The starting design was a nanobody against a heme biosynthesis enzyme from Cytophagales, or possibly one domain of that enzyme.

Target: MNSDRIKLLEQYITDDPDDPFNHYALGLELSKTDKPKAKKIFDDLISKKPEYVPTYYQAALVCLELSLTEQAVVIINQGIIKAKEQTNLKAANELRSLLDELE

Starting nanobody: QVQLQESGGGLVQAGGSLRLSCAASGNTALIATMGWYRQAPGKERELVAGIALVGRTKYADSVKGRFTISRDNAKNTVYLQMNSLKPEDTAVYYCAVRKVHLPGQSRPPEYWGQGTQVTVSS

Folding the sequences together gives this model.
């Protein structure tokens, strides 16, 4: 099941490599079974598409699950900045709520 | 599921010190806060001290300046250093952890230890 979905998402990436959604969806699927690989995908997304706000919440969760607390806090703060720049108050509030649980 | 193992309780004379430890094991991912509660006979359970993942602490007024909470995130272990103990500190002390509250959950997952007795004699 998961491997079929991963193959489909890899095909979507081949067809449209610049669309951040497909990379994000692959990272989210991998976060269930291969957190280091999911982290690599999310780190690449933050580097190449820093304006893609959905990445930050999921990247932070993967970091927390890998016990990378300092990185998670950095990522959350980056995401709050990007969400506010886009007037995406829902994403900014979700990221702030996550940060408040850690501090 | 998280299992909590408390240690360090016992009998001590007033003015003495004890150090409680609580190690979390099992599914320890996403643990956000760890803390200590206590319950004396006939009283409600009360928060003694709590500590967030990045280190912010909270204390009951009755223990400020005498108790210090700390945590070792690599070991998923929380500690309570109890100095200048008084007979009124006598209680069963419980370790508790709370995980991150994720969207779709009605409340954050919470886990409790079995408790360790602290008795402070005059």

Numbering runs sequentially along each chain, without an antibody scheme. All structures and binding outcomes here were computed predictions, and none was measured.

The nanobody sat against a largely helical surface. In CDR1, L30 packed on target L64 and E65. CDR2 lay by the target's C-terminus, where L53 and V54 made backbone hydrogen bonds with target L102. In CDR3, V100, L102 and P103 rested on target L98, L61 and Y57, respectively. Every replacement below was made in the binder, starting from the baseline, the best design so far.

## Candidate 1: P103M

P103M replaced the CDR3 proline that lay against target Y57. The candidate underperformed the start by a wide margin in silico and had no reliable pose. This version of the loop may have depended on proline's rigidity.

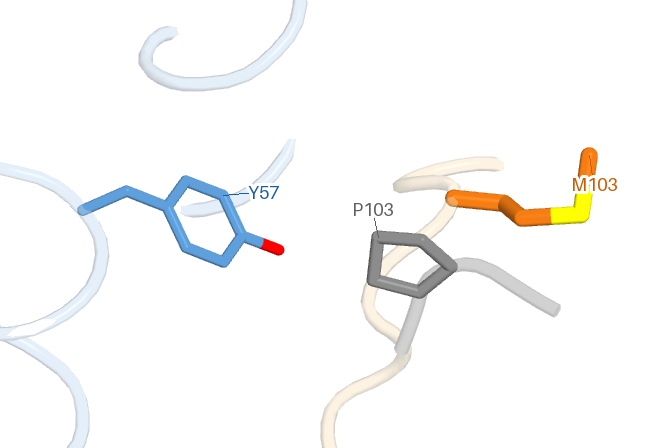
P103M near target Y57, with the old side chain gray, the new one orange and target residues blue. Dashes in these pictures mark polar contacts in a single prediction; some don't hold up in repeat predictions, and the text doesn't count them.

## Candidate 2: A29S, A52P, V54R, H101K

A29 had grazed target E65, A52 had touched E103, and V54 had packed on target L102 and E103. H101 had hydrogen-bonded through its backbone to E101.

The combination outperformed the start in silico and became the baseline. R54 kept the backbone bond, packed on target T69, V73 and L102, and formed a salt bridge with E70. The other replacements kept their predecessors' contacts. Binder R98 gained a hydrogen bond to the backbone of target E101, while L53 and R56 lost some packing. Arginine plausibly suited this acidic patch, though its contribution was not isolated.

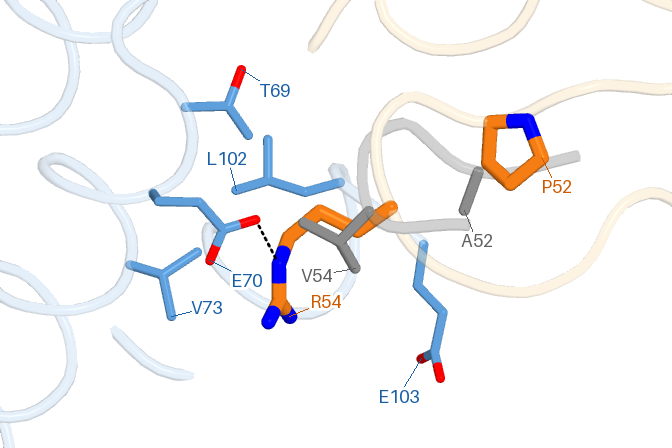
V54R and A52P beside target T69, E70, V73, L102 and E103.

## Candidate 3: L30F, P52V, L53E

L30 had packed on target E65 and P52 on E103, while L53 had bonded to the backbone of target L102. In silico, the candidate underperformed badly and could not be placed with confidence. A glutamate near the acidic C-terminus may have been repelled, but either other replacement could have been responsible.

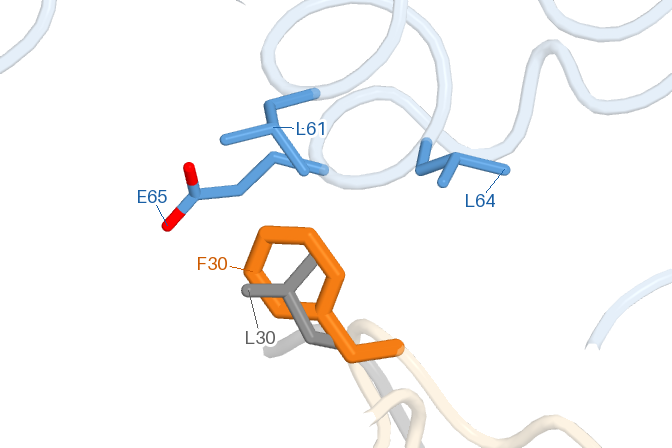
L30F near target L61, L64 and E65.

## Candidate 4: L30R

L30R put a positive charge on the CDR1 position touching target E65. It underperformed the baseline in silico. R30 packed on L64 and E65 and made a salt bridge with E65, and neighboring contacts also grew. However, R54 came off target L102, and R98 lost its bond to the E101 backbone. The local gain apparently cost contacts elsewhere.

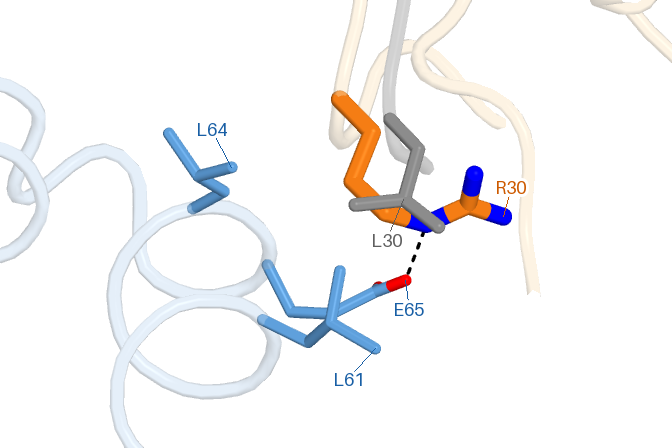
L30R alongside target L61, L64 and E65.

## Candidate 5: L30W, A32Y, K101W

Aromatics replaced L30, which lay on target E65, A32, which brushed E101, and K101, whose backbone bonded to E101. The result underperformed heavily in silico, with no dependable pose. So much added bulk may have crowded the helices.

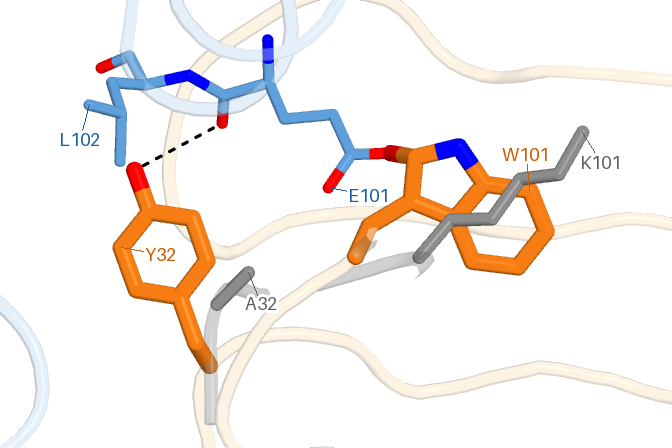
A32Y and K101W near target E101 and L102.

## Candidate 6: K101H

K101H restored the original histidine where lysine's backbone had bonded to target E101. The candidate matched the baseline in silico and was not adopted. The bond persisted, suggesting that lysine's charge had added little.

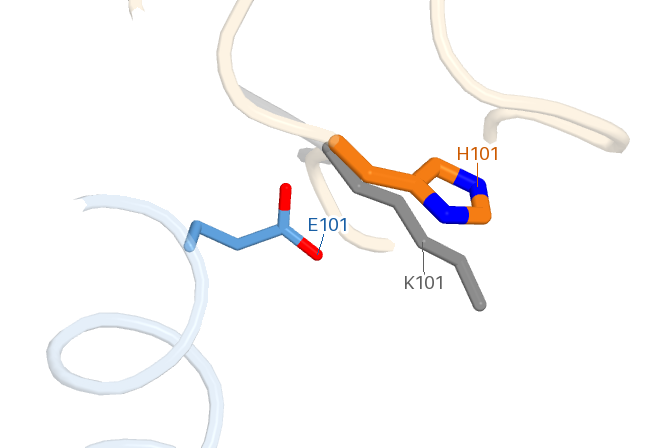
K101H next to target E101.

## Candidate 7: P103Y

P103Y put an aromatic ring in place of the proline on target Y57. In silico it underperformed. Y103 packed on both Y57 and E94, and K101 gained a backbone bond to Y57. But binder L102 left target L61, and R98 lost its bond to the E101 backbone. Fitting the ring probably disturbed the rest of CDR3.

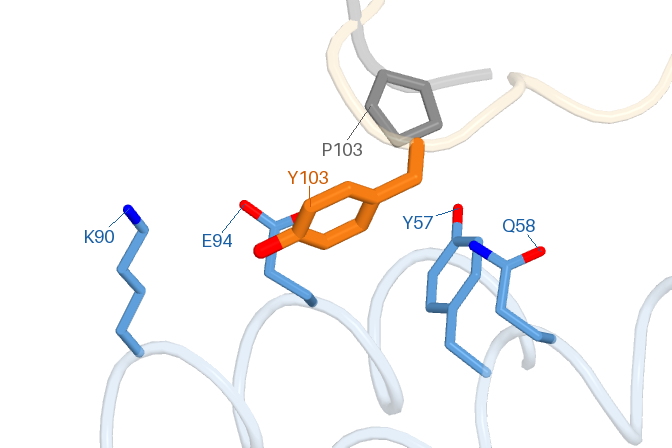
P103Y among target Y57, Q58, K90 and E94.

## Candidate 8: R54D, R98Y, L102V

R54 and R98 had formed salt bridges with target E70 and E101, and binder L102 had packed on L61. This set underperformed severely in silico, leaving the pose uncertain. Likely causes included losing both positive charges, facing E70 with an acid and shortening a hydrophobic contact.

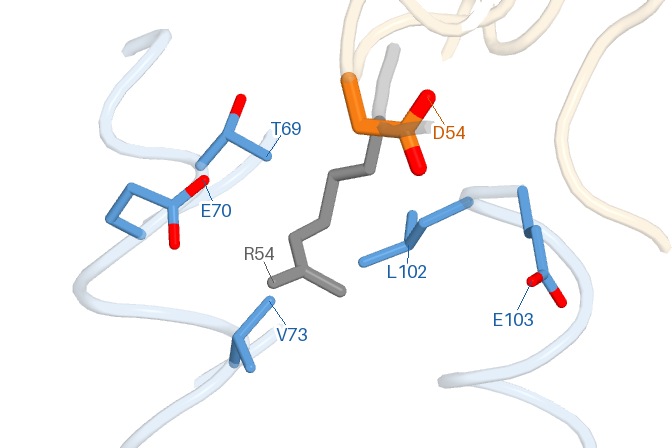
R54D, overlaid on the baseline pose, with target T69, E70, V73, L102 and E103.

## Candidate 9: L30F, L53D, R54K, V100I

L30 had touched target E65 and V100 had touched E101. L53 and R54 had held the backbone of target L102, with R54 also bridging to E70. No trustworthy pose emerged, and the candidate greatly underperformed in silico. As in candidate 3, phenylalanine at 30 came with an acid at 53, so their effects could not be separated.

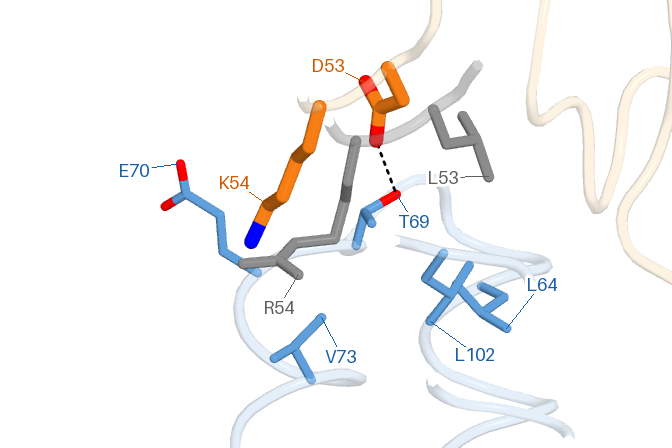
R54K and L53D near target L64, T69, E70, V73 and L102.

## Candidate 10: S29K, R54Q, R98P, P103F

S29 had skimmed target E65, the arginines had paired with E70 and E101, and P103 had rested on Y57. The candidate underperformed by a long way in silico and lacked a credible pose. Neither glutamine nor proline could supply a salt bridge, and proline may also have distorted the base of CDR3.

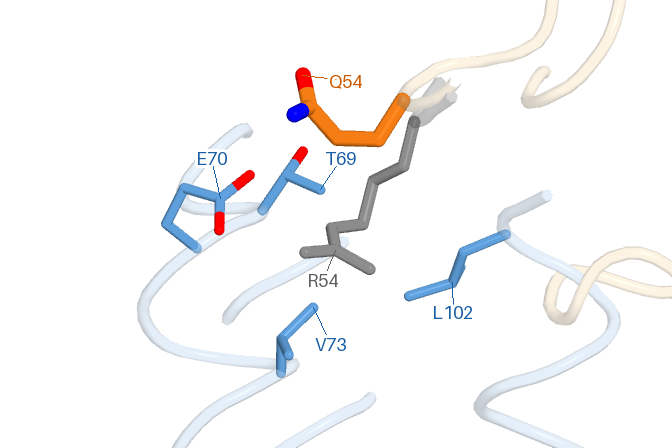
R54Q, overlaid on the baseline pose, with target T69, E70, V73 and L102.

## Candidate 11: L30A, R54S, R98K

These replacements shortened the side chains meeting target E65, E70 and E101, respectively. In silico the design underperformed sharply, without a confident placement. Lysine preserved the charge at 98, but alanine and serine probably gave up too much packing and reach.

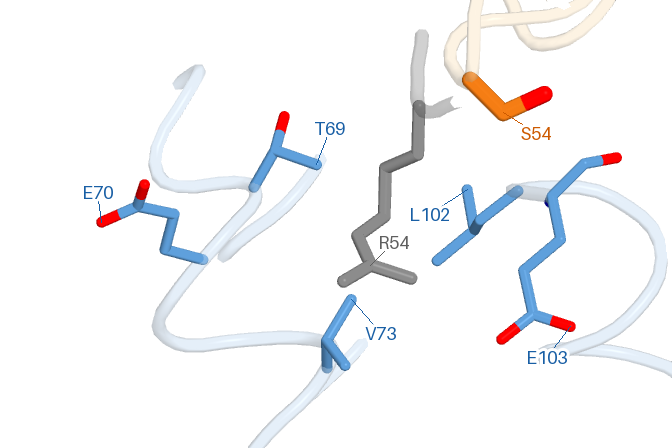
R54S near target T69, E70, V73, L102 and E103.

## Candidate 12: K101H, P103M, S106E

In CDR3, K101 had bonded through its backbone to target E101, P103 had packed on Y57, and S106 had made no lasting contact. Together the replacements outperformed the baseline in silico, and all were carried forward.

M103 packed on Y57 and E94 and added a backbone hydrogen bond to Y57. H101 kept the bond to E101, E106 made no steady contact, and L30 gained packing on target L61. Flexible methionine may have fitted more easily than tyrosine. Yet P103M alone had fared very poorly in the starting design, so any benefit seemed to depend on other replacements.

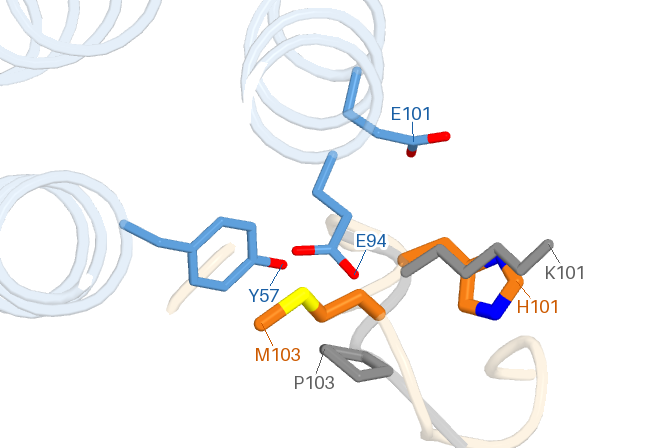
P103M and K101H with target Y57, E94 and E101.

## Candidate 13: L102I

L102I exchanged the binder leucine on target L61 for its isomer. It outperformed the baseline in silico and took its place. I102 still packed on L61, so the contacts did not explain the gain. Branching nearer the backbone may have improved the fit or steadied the loop.

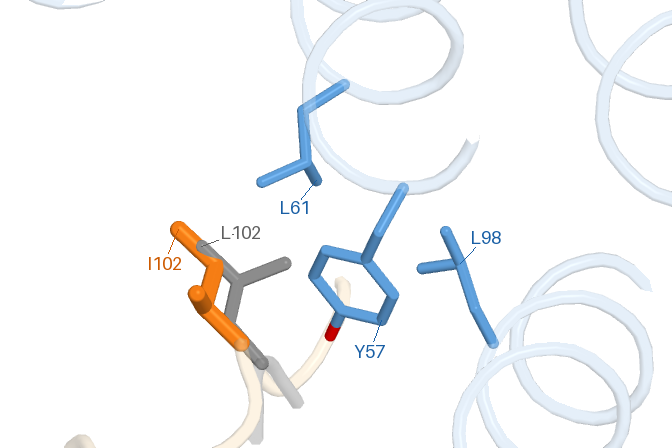
Binder L102I beside target Y57, L61 and L98.

## Candidate 14: H101N

H101N placed a small amide where histidine's backbone had bonded to target E101. The candidate underperformed drastically in silico. N101 kept that bond and packed on E101, but a salt bridge between binder R107 and E101, present in the baseline, disappeared. Unlike histidine or lysine, asparagine may have upset the arrangement around this glutamate.

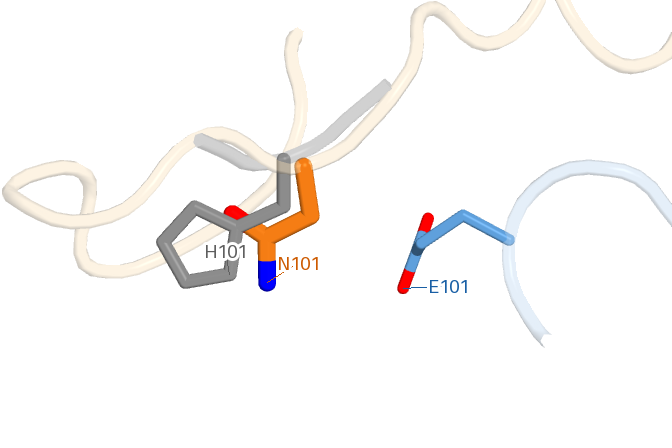
H101N at target E101.

## Candidate 15: R54K, V100N, R107N

R54 by now bridged to both target E70 and E103, while V100 packed on E101 and R107 paired with its charge. The trio underperformed by a large margin in silico and gave no reliable pose. Packing and charge pairing at E101 probably both suffered, and lysine may not have reproduced arginine's broad contacts.

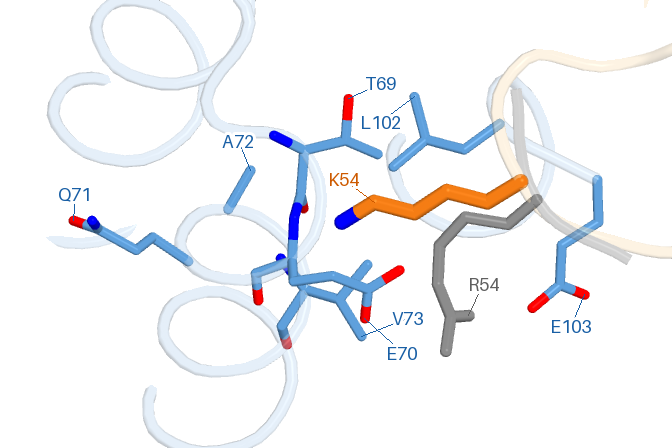
R54K, overlaid on the baseline pose, with target residues including T69, E70, V73 and E103.

## Candidate 16: S29A, R54V, I102L, M103P

These replacements restored starting residues. S29 had grazed target E65, R54 had paired with E70 and E103, I102 had packed on L61, and M103 had met Y57 and E94.

In silico, the reversion greatly underperformed. V54 kept its backbone bond and packed on target L102 and E103, but offered no salt bridges. P103 only packed on Y57, L102 stayed on target L61, A29 lost steady contact, and R107 parted from E101. The decline was probably cumulative.

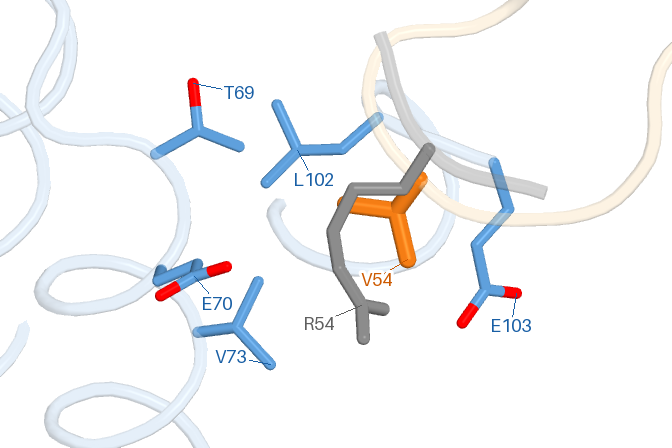
R54V beside target T69, E70, V73, L102 and E103.

## Candidate 17: L30V, A32L, R98K, V100L

L30 had packed on target L64 and E65. The others surrounded target E101, with A32 brushing it, V100 packing on it and R98 holding its side chain and backbone.

The candidate underperformed steeply in silico, and its pose shifted. V30 kept the leucine's contacts, L32 packed on E101, and K98 retained only the salt bridge. L100 moved onto target L61, which I102 left, and the backbone bonds of L53 and H101 were lost. The larger leucines may have pushed the loops out of register.

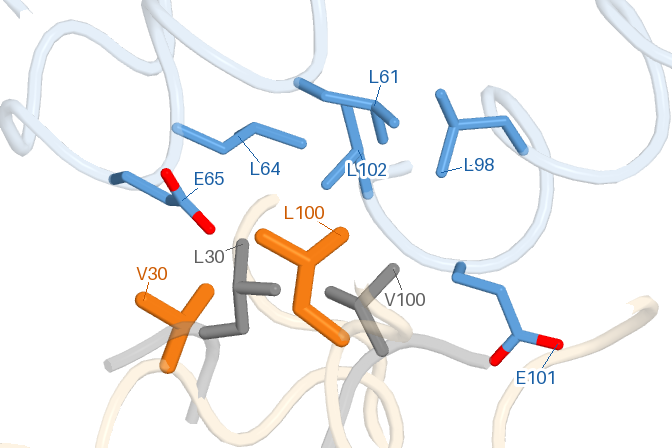
V100L and L30V with target L61, L64, E65, L98, E101 and L102.

## Candidate 18: R107E

R107E reversed the charge of a CDR3 residue paired with target E101. It underperformed the baseline in silico. E107 made no steady contact, consistent with the lost salt bridge having been useful.

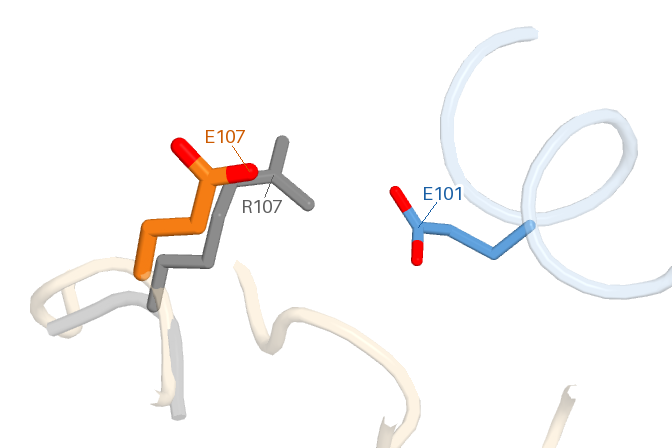
R107E near target E101.

## What the predictions favored

Candidate 13 was the best overall and far outperformed the start in silico, with a confidently predicted interface. It carried A29S, A52P, V54R, L102I, P103M and S106E.

Final nanobody: QVQLQESGGGLVQAGGSLRLSCAASGNTSLIATMGWYRQAPGKERELVAGIPLRGRTKYADSVKGRFTISRDNAKNTVYLQMNSLKPEDTAVYYCAVRKVHIMGQERPPEYWGQGTQVTVSS

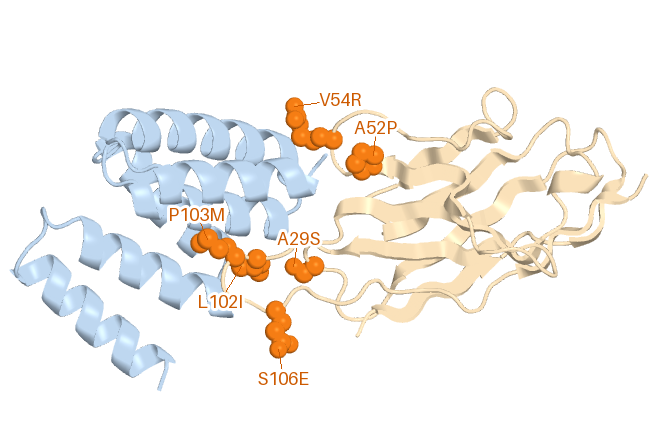
The final complex, with the target pale blue, the binder pale orange and side chains differing from the start as orange spheres.

The predictions favored long, positive side chains facing the target's glutamates: R54 at E70 and E103, and R98 and R107 at E101. Of these, only R107 was tested alone. They also favored preserving the backbone bonds from binder 53 and 54 to target L102, and from binder 101, as histidine or lysine, to target E101.

Elsewhere, the preferred side chains were nonpolar and moderate in size: L30 on target L64 and E65, V100 on E101, I102 on L61 and, in the later setting, M103 on Y57 and E94.

The predictions argued against arginine at 30, asparagine at 101, tyrosine at 103 and glutamate at 107. Acids at 53 or 54 and aromatics in CDR1 also fared poorly, though only in combinations. New contacts did not improve predicted binding when they came at the expense of the network around target E101.